# A nanobody against the helical face of a tetratricopeptide repeat protein

A helical surface offers a binder little to reach into. On this bacterial tetratricopeptide repeat protein, the site mixes leucine, methionine and aromatic side chains with glutamate and lysine, so a nanobody has to cover greasy surface without cutting nearby charges off from water. All structures and binding effects described here were predicted by computation, and none was measured.

Target sequence: MIKTDPENALFHYMLGLEYLKAEHSGKAVEPLRESIRIKPDYSAAYRELGKALEKEEQTSEAIEIYEKGIDVAEEQGDLQTAKEMRVFVKRLHKK

Starting nanobody: QVQLQESGGGLVQPGGSLRLSCAASGSISSIILNGWYRQAPGKQRELVAAILLSGSTGYADSVKGRFTISRDNAKNTVYLQMNSLKPEDTAVYYCTAYSRLTDVLYWGQGTQVTVSS

Residues are numbered sequentially along each chain, without an antibody numbering scheme. Swaps always refer to the nanobody, and each variant was compared with the working design, the best so far.

At the start, the nanobody's CDR1 and CDR2 loops lay against the target's helix around M14 and E18. Framework L47 covered target L10 and F11, while Y98 in CDR3 met target F11 and L15.

## CDR2 and the flanking loops

The first variant was I32M/L53N/G58S. In CDR1, I32 had rested on target E18 and Y19; in CDR2, L53 had grazed target E18, and G58 target L10 and M14. Predicted affinity fell. The complex could not be modelled reliably, leaving the responsible swap unknown.

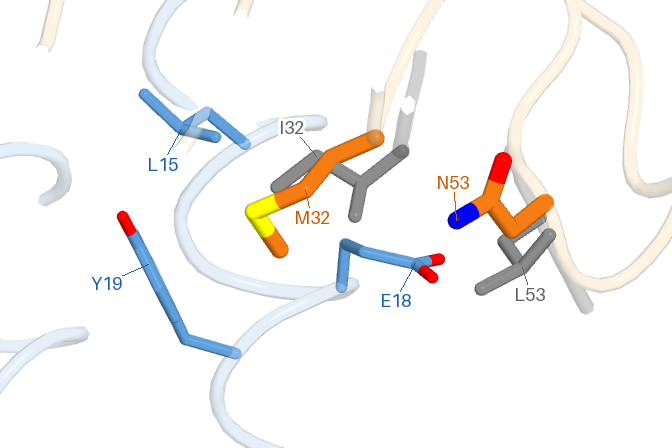
I32M/L53N near target L15, E18 and Y19, with old side chains gray, new ones orange and target residues blue. Dashes in these pictures mark polar contacts in a single prediction; only those that persist from model to model count as bonds in the text.

S54T/S56N/L105D changed two CDR2 serines near target K21, along with a CDR3 residue whose backbone hydrogen-bonded to that of target K3. It ranked worse, and its placement was uncertain. Aspartate keeps the backbone groups needed for that bond, but its charge may have been unwelcome near target D5 and F11.

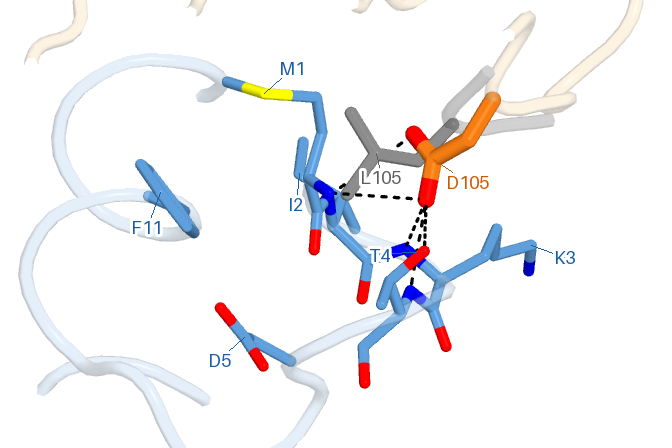
L105D beside target K3, D5 and F11.

In L53V/S54R/G58W, all the replaced residues had made light contact: L53 and S54 around target E18, and G58 at target L10 and M14. The combination was computed to be unfavorable. No dependable structure emerged, though arginine and tryptophan plausibly demanded too much room.

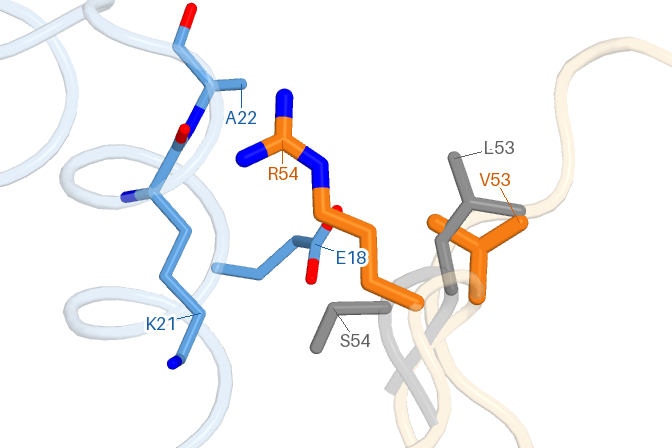
S54R/L53V laid onto the earlier pose, near target E18, K21 and A22.

L52I/L53D/G58I again altered peripheral L53 and G58, together with L52, which lay across target M14, L17, E18 and K21. It underperformed in silico, with no clear binding geometry. An aspartate near target E18 could have been repelled, but the swaps could not be separated.

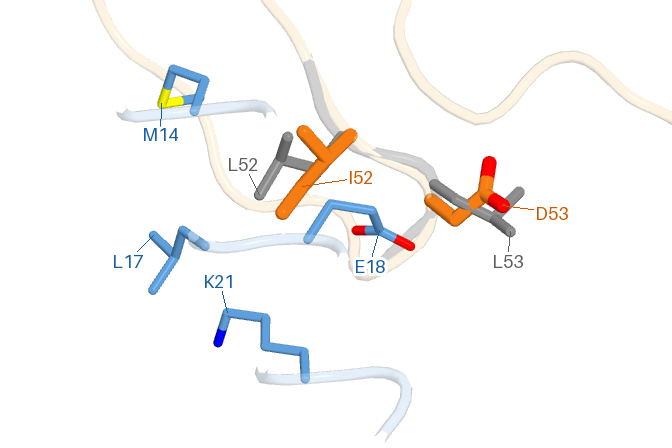
L52I/L53D laid onto the earlier pose, near target M14, L17, E18 and K21.

Next came S56T/D103E. S56 had brushed target M14 and K21, and D103 in CDR3 had leaned on target K3. Predicted affinity rose, and this became the working design. T56 added a light touch on target L17, perhaps through its extra methyl group, while E103 only skimmed target K27. Contacts this faint did not settle which swap helped.

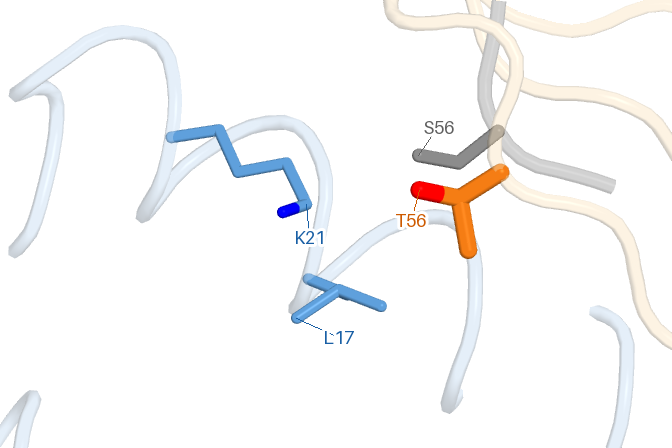
S56T beside target L17 and K21.

L52F/G58A enlarged both the leucine spanning target M14 to K21 and the glycine near target L10. Predicted affinity decreased sharply. The nanobody could not be placed with confidence; a rigid ring may have fitted poorly where leucine had followed the helix.

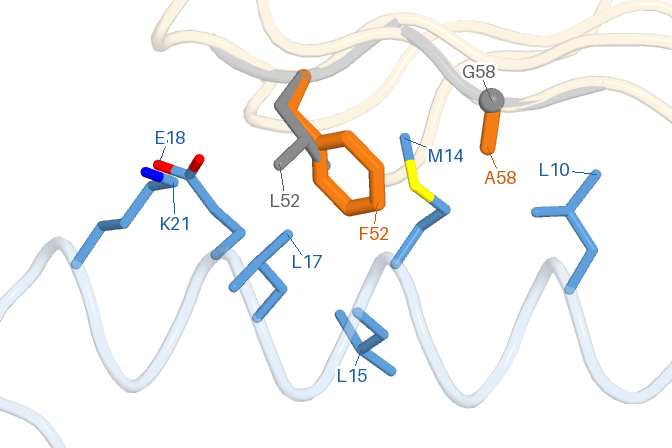
L52F/G58A laid onto the earlier pose, near target L10, M14, L17 and E18.

L52I/L53A/Y59H revisited that leucine, plus L53 at the edge of target E18 and Y59 at the edge of target L10. It ranked far better and was carried forward. I52 still covered target M14, L17 and E18, though no longer K21, and H59 stayed marginal. The backbone of A53 now hydrogen-bonded to target E18, suggesting that the reshaped loop sat better against the glutamate. L52I had also appeared in a losing variant, so its companions evidently mattered.

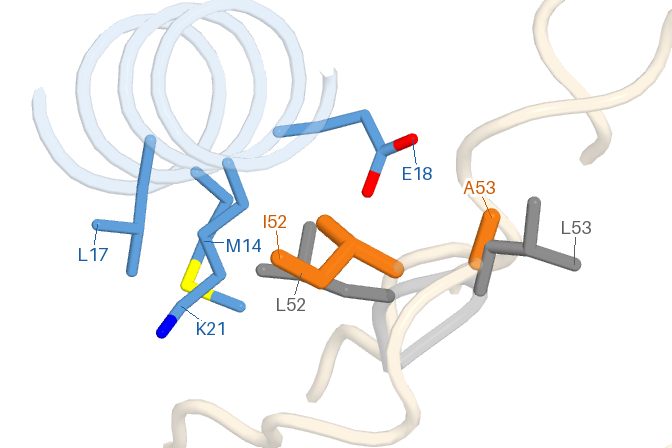
L52I/L53A beside target M14, L17, E18 and K21.

T57S/G58Y changed neighboring residues that both skimmed target M14, with G58 also near target L10. This pair was computed to be strongly unfavorable. S57 remained peripheral, Y58 pressed against target L10 and M14, and nanobody I32 and R100 gained contact with target L15 and Y19, respectively. However, the bond from A53 to target E18 disappeared, so the ring may have pushed the loop out of position.

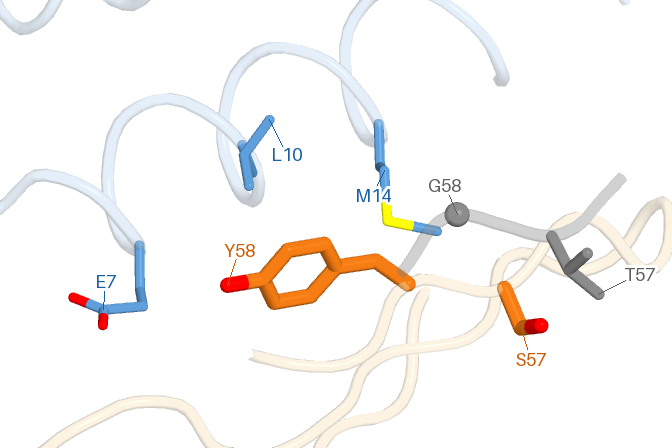
G58Y/T57S near target E7, L10 and M14.

## The hydrophobic patch and its rim

I52V/Y98F/L105F altered I52 on target M14, L17 and E18, Y98 on target F11 and L15, and L105, which by then only grazed target F11. Predicted affinity fell. In a shifted pose, F105 met target P6, F11 and H12, F98 exchanged target F11 for Y19, and V52 lost target L17. Nanobody L33 also left target M14, and A53 lost its hydrogen bond. The new packing apparently did not repay these losses.

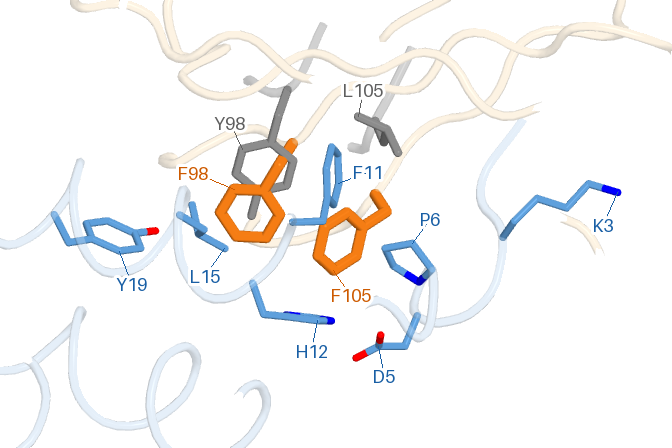
L105F/Y98F near target P6, F11, H12, L15 and Y19.

I32N/G58L replaced the isoleucine on target E18 and Y19 and the glycine near target L10 and M14. The variant ranked worse. It bound differently in the model, with N32 on target F11 and L58 on target Y13 and M14. Losing a nonpolar anchor while adding bulk elsewhere could have moved the nanobody.

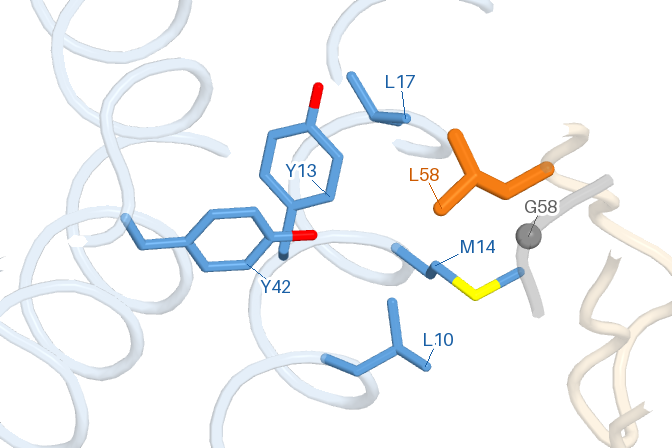
G58L near target L10, Y13, M14 and L17.

I52T/E103D paired a polar swap over target M14, L17 and E18 with a reversion at E103, which had no lasting contact. It underperformed badly in silico. T52 and the nanobody's S54 gained hydrogen bonds to target E18, and D103 returned to target K3. But position 52 no longer covered target M14 or L17, and the A53 bond was lost. The new polar contacts were probably poor compensation for that hydrophobic cover.

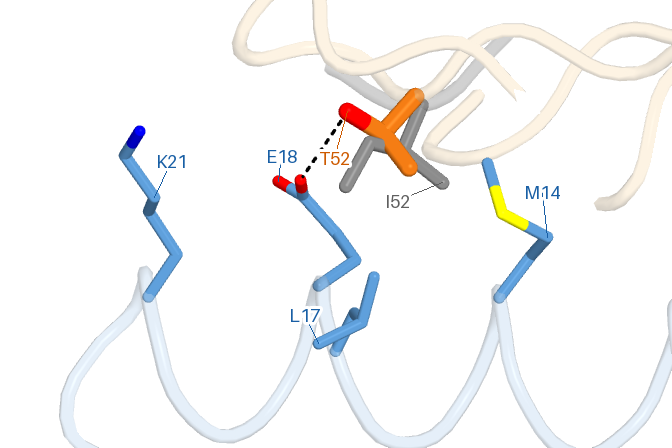
I52T beside target M14, L17, E18 and K21.

In T56I/G58L/Y106N, T56 had lightly touched target M14, L17 and K21, G58 had bordered target L10 and M14, and Y106 had lacked a steady partner. Predicted affinity decreased. I56 settled on target L17 and K21, L58 covered target L10, Y13 and M14, and N106 stayed free. Nanobody L47 lost target F11, hinting that filling position 58 displaced existing packing.

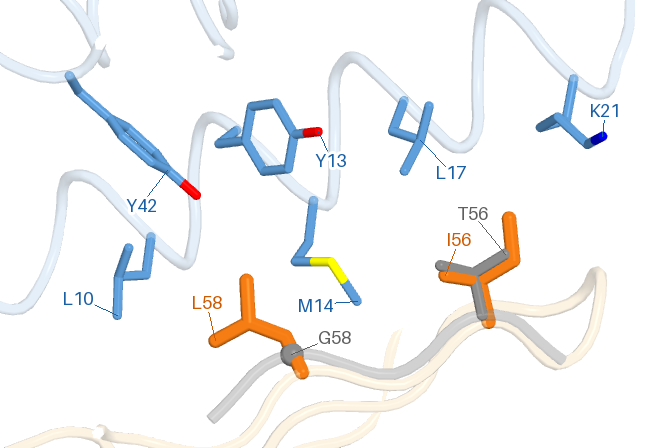
G58L/T56I near target L10, Y13, M14, L17 and K21.

A50W/Y106M changed a CDR2 alanine lying directly on target M14 and the unengaged CDR3 tyrosine. It ranked far worse. No trustworthy complex was obtained, but a gap filled by a methyl group seemed unlikely to hold tryptophan.

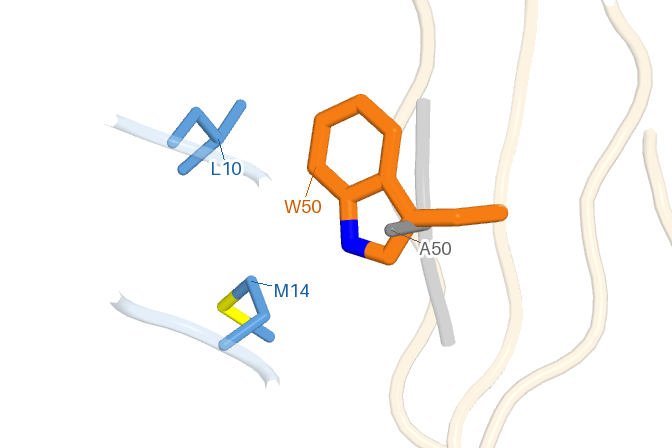
A50W beside target L10 and M14.

I52F/A53E/Y98I altered the isoleucine over target M14, L17 and E18, the alanine bonded to target E18, and the tyrosine on target F11 and L15. Predicted affinity fell steeply, and the binding mode was unresolved. Crowding at 52, like charges near the target glutamate and loss of the ring at 98 were all possible causes.

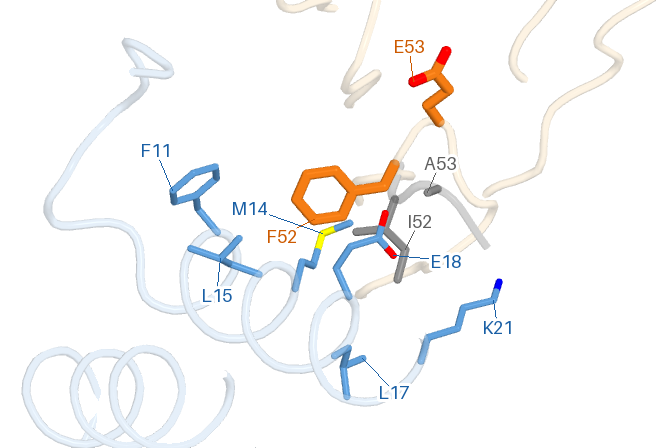
I52F/A53E near target M14, L17, E18 and K21.

## Around F11, M14 and the neighboring helix turns

L33Y/A53Q/L105F included a CDR1 leucine nestled among target F11, M14 and L15. A53 had bonded to target E18, and L105 had skimmed target F11. The set was computed to be highly unfavorable. Without a credible structure, crowding by tyrosine at 33 remained only a suspicion.

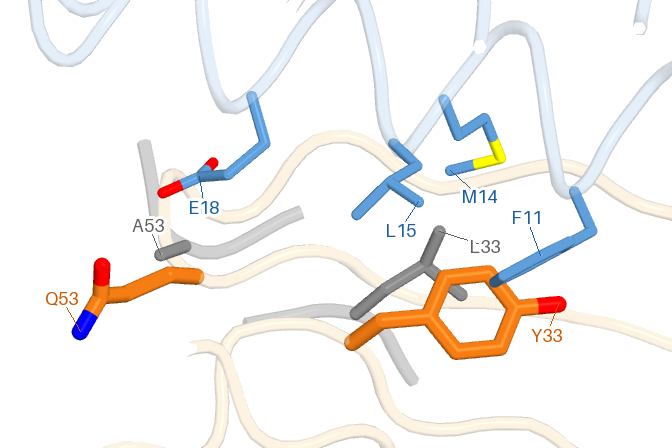
L33Y/A53Q near target F11, M14, L15 and E18.

I32A/L33H/V104L changed the same leucine, its neighbor on target E18 and Y19, and a CDR3 valine with no consistent contact. Predicted affinity decreased greatly, and the model found no convincing placement. Shortening one CDR1 side chain and making the next polar probably stripped away hydrophobic packing.

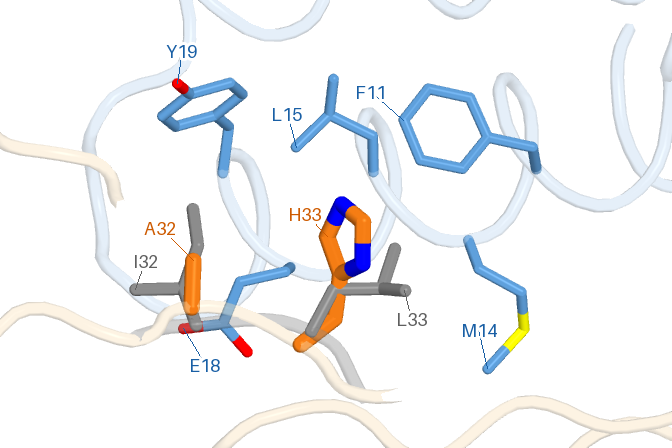
L33H/I32A laid onto the earlier pose, near target F11, M14, L15, E18 and Y19.

L33F/S54L/L105K again replaced L33 and the L105 bordering target F11, along with S54, whose backbone hydrogen-bonded to target E18. It ranked much worse. L54 kept that bond and reached target K21 and A22, K105 lay on target F11, and F33 retained target F11 and M14 but lost L15. A poorly fitting ring or a charge against hydrophobic surface might have contributed, though the contacts hardly explained so large a drop.

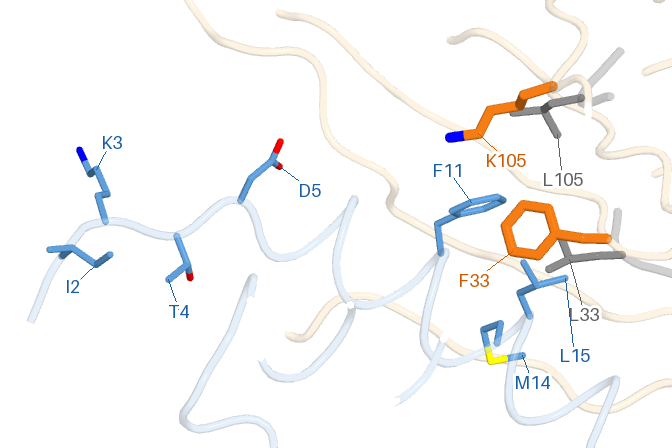
L33F/L105K near target K3, F11, M14 and L15.

L33W/S54A/E103N put tryptophan in place of the leucine on target F11, M14 and L15, trimmed the serine at target E18 and neutralized the largely free E103. It underperformed by a wide margin in silico, with no reliable geometry. Every ring tried at 33 had accompanied a large loss, suggesting that this spot suited leucine's shape.

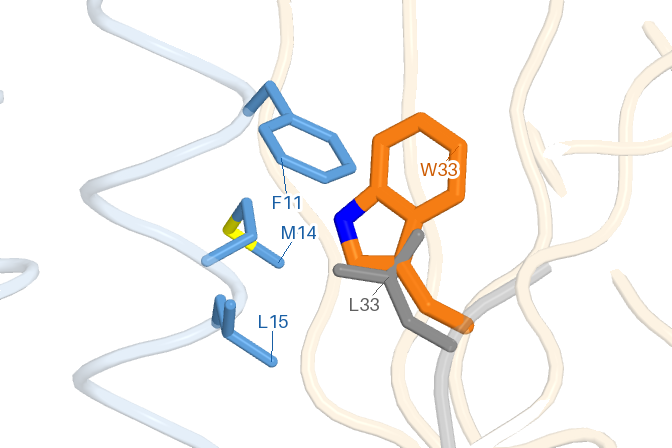
L33W beside target F11, M14 and L15.

T56Y/H59L/L105V changed three lightly engaged residues: T56 near target M14, L17 and K21, H59 near target L10, and L105 near target F11. Predicted affinity increased, and the swaps were kept. Y56 lay against target L17 and K21, V105 sat more firmly on target F11, and L59 remained marginal. Nanobody I32 also reached target L15, and S54 gained a further hydrogen bond to target E18. Tyrosine can cover both a leucine and the hydrocarbon stem of a lysine, which may have helped, although no swap was tested alone.

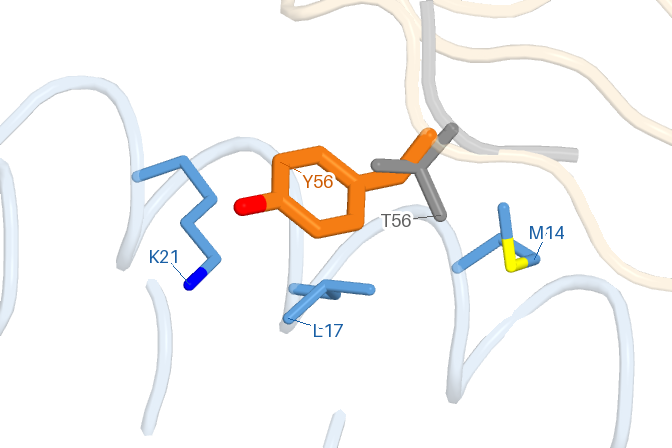
T56Y beside target M14, L17 and K21.

## The whole interface

That last variant was the best overall. It carried L52I/L53A/S56Y/Y59L/D103E/L105V relative to the start, ranked far better than the starting nanobody and had a confidently modelled interface.

Final nanobody: QVQLQESGGGLVQPGGSLRLSCAASGSISSIILNGWYRQAPGKQRELVAAIIASGYTGLADSVKGRFTISRDNAKNTVYLQMNSLKPEDTAVYYCTAYSRLTEVVYWGQGTQVTVSS

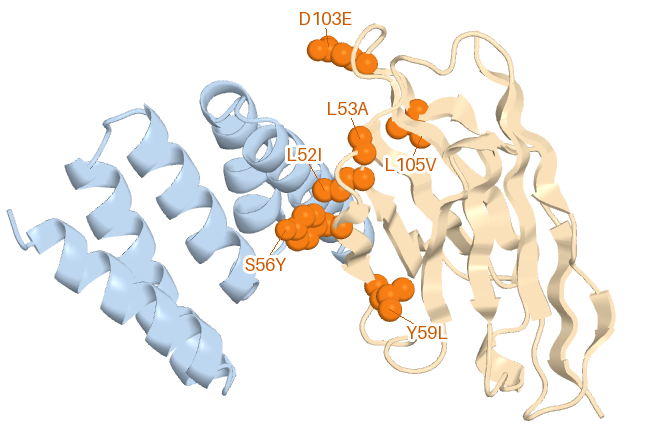
The final complex, with the target pale blue, the nanobody pale orange and side chains that differ from the start as orange spheres.

The predictions favor a nanobody that covers the target's hydrophobic strip of L10, F11, M14, L15 and L17 with closely fitting side chains. Aliphatic I32, L33, L47 and I52, a small A50 and aromatic Y98 carry that cover. At the rim, the favored design has tyrosine at 56 over target L17 and K21, and compact valine at 105 against target F11. Target E18 is best met by hydrogen bonds from the CDR2 turn, with alanine at 53 and serine at 54.

The predictions argue against rings at nanobody positions 33, 50 and 52, polar replacements at 32 or 52, acidic residues at 53, and charges at 105. They also favor leaving G58 alone, since every variant that gave it a side chain ranked worse. Because swaps always came in groups, these preferences are inferences. Across the variants, added contact was often not enough, and the favored designs extended the interface while keeping both the central packing and hydrogen bonding to target E18, once it had formed.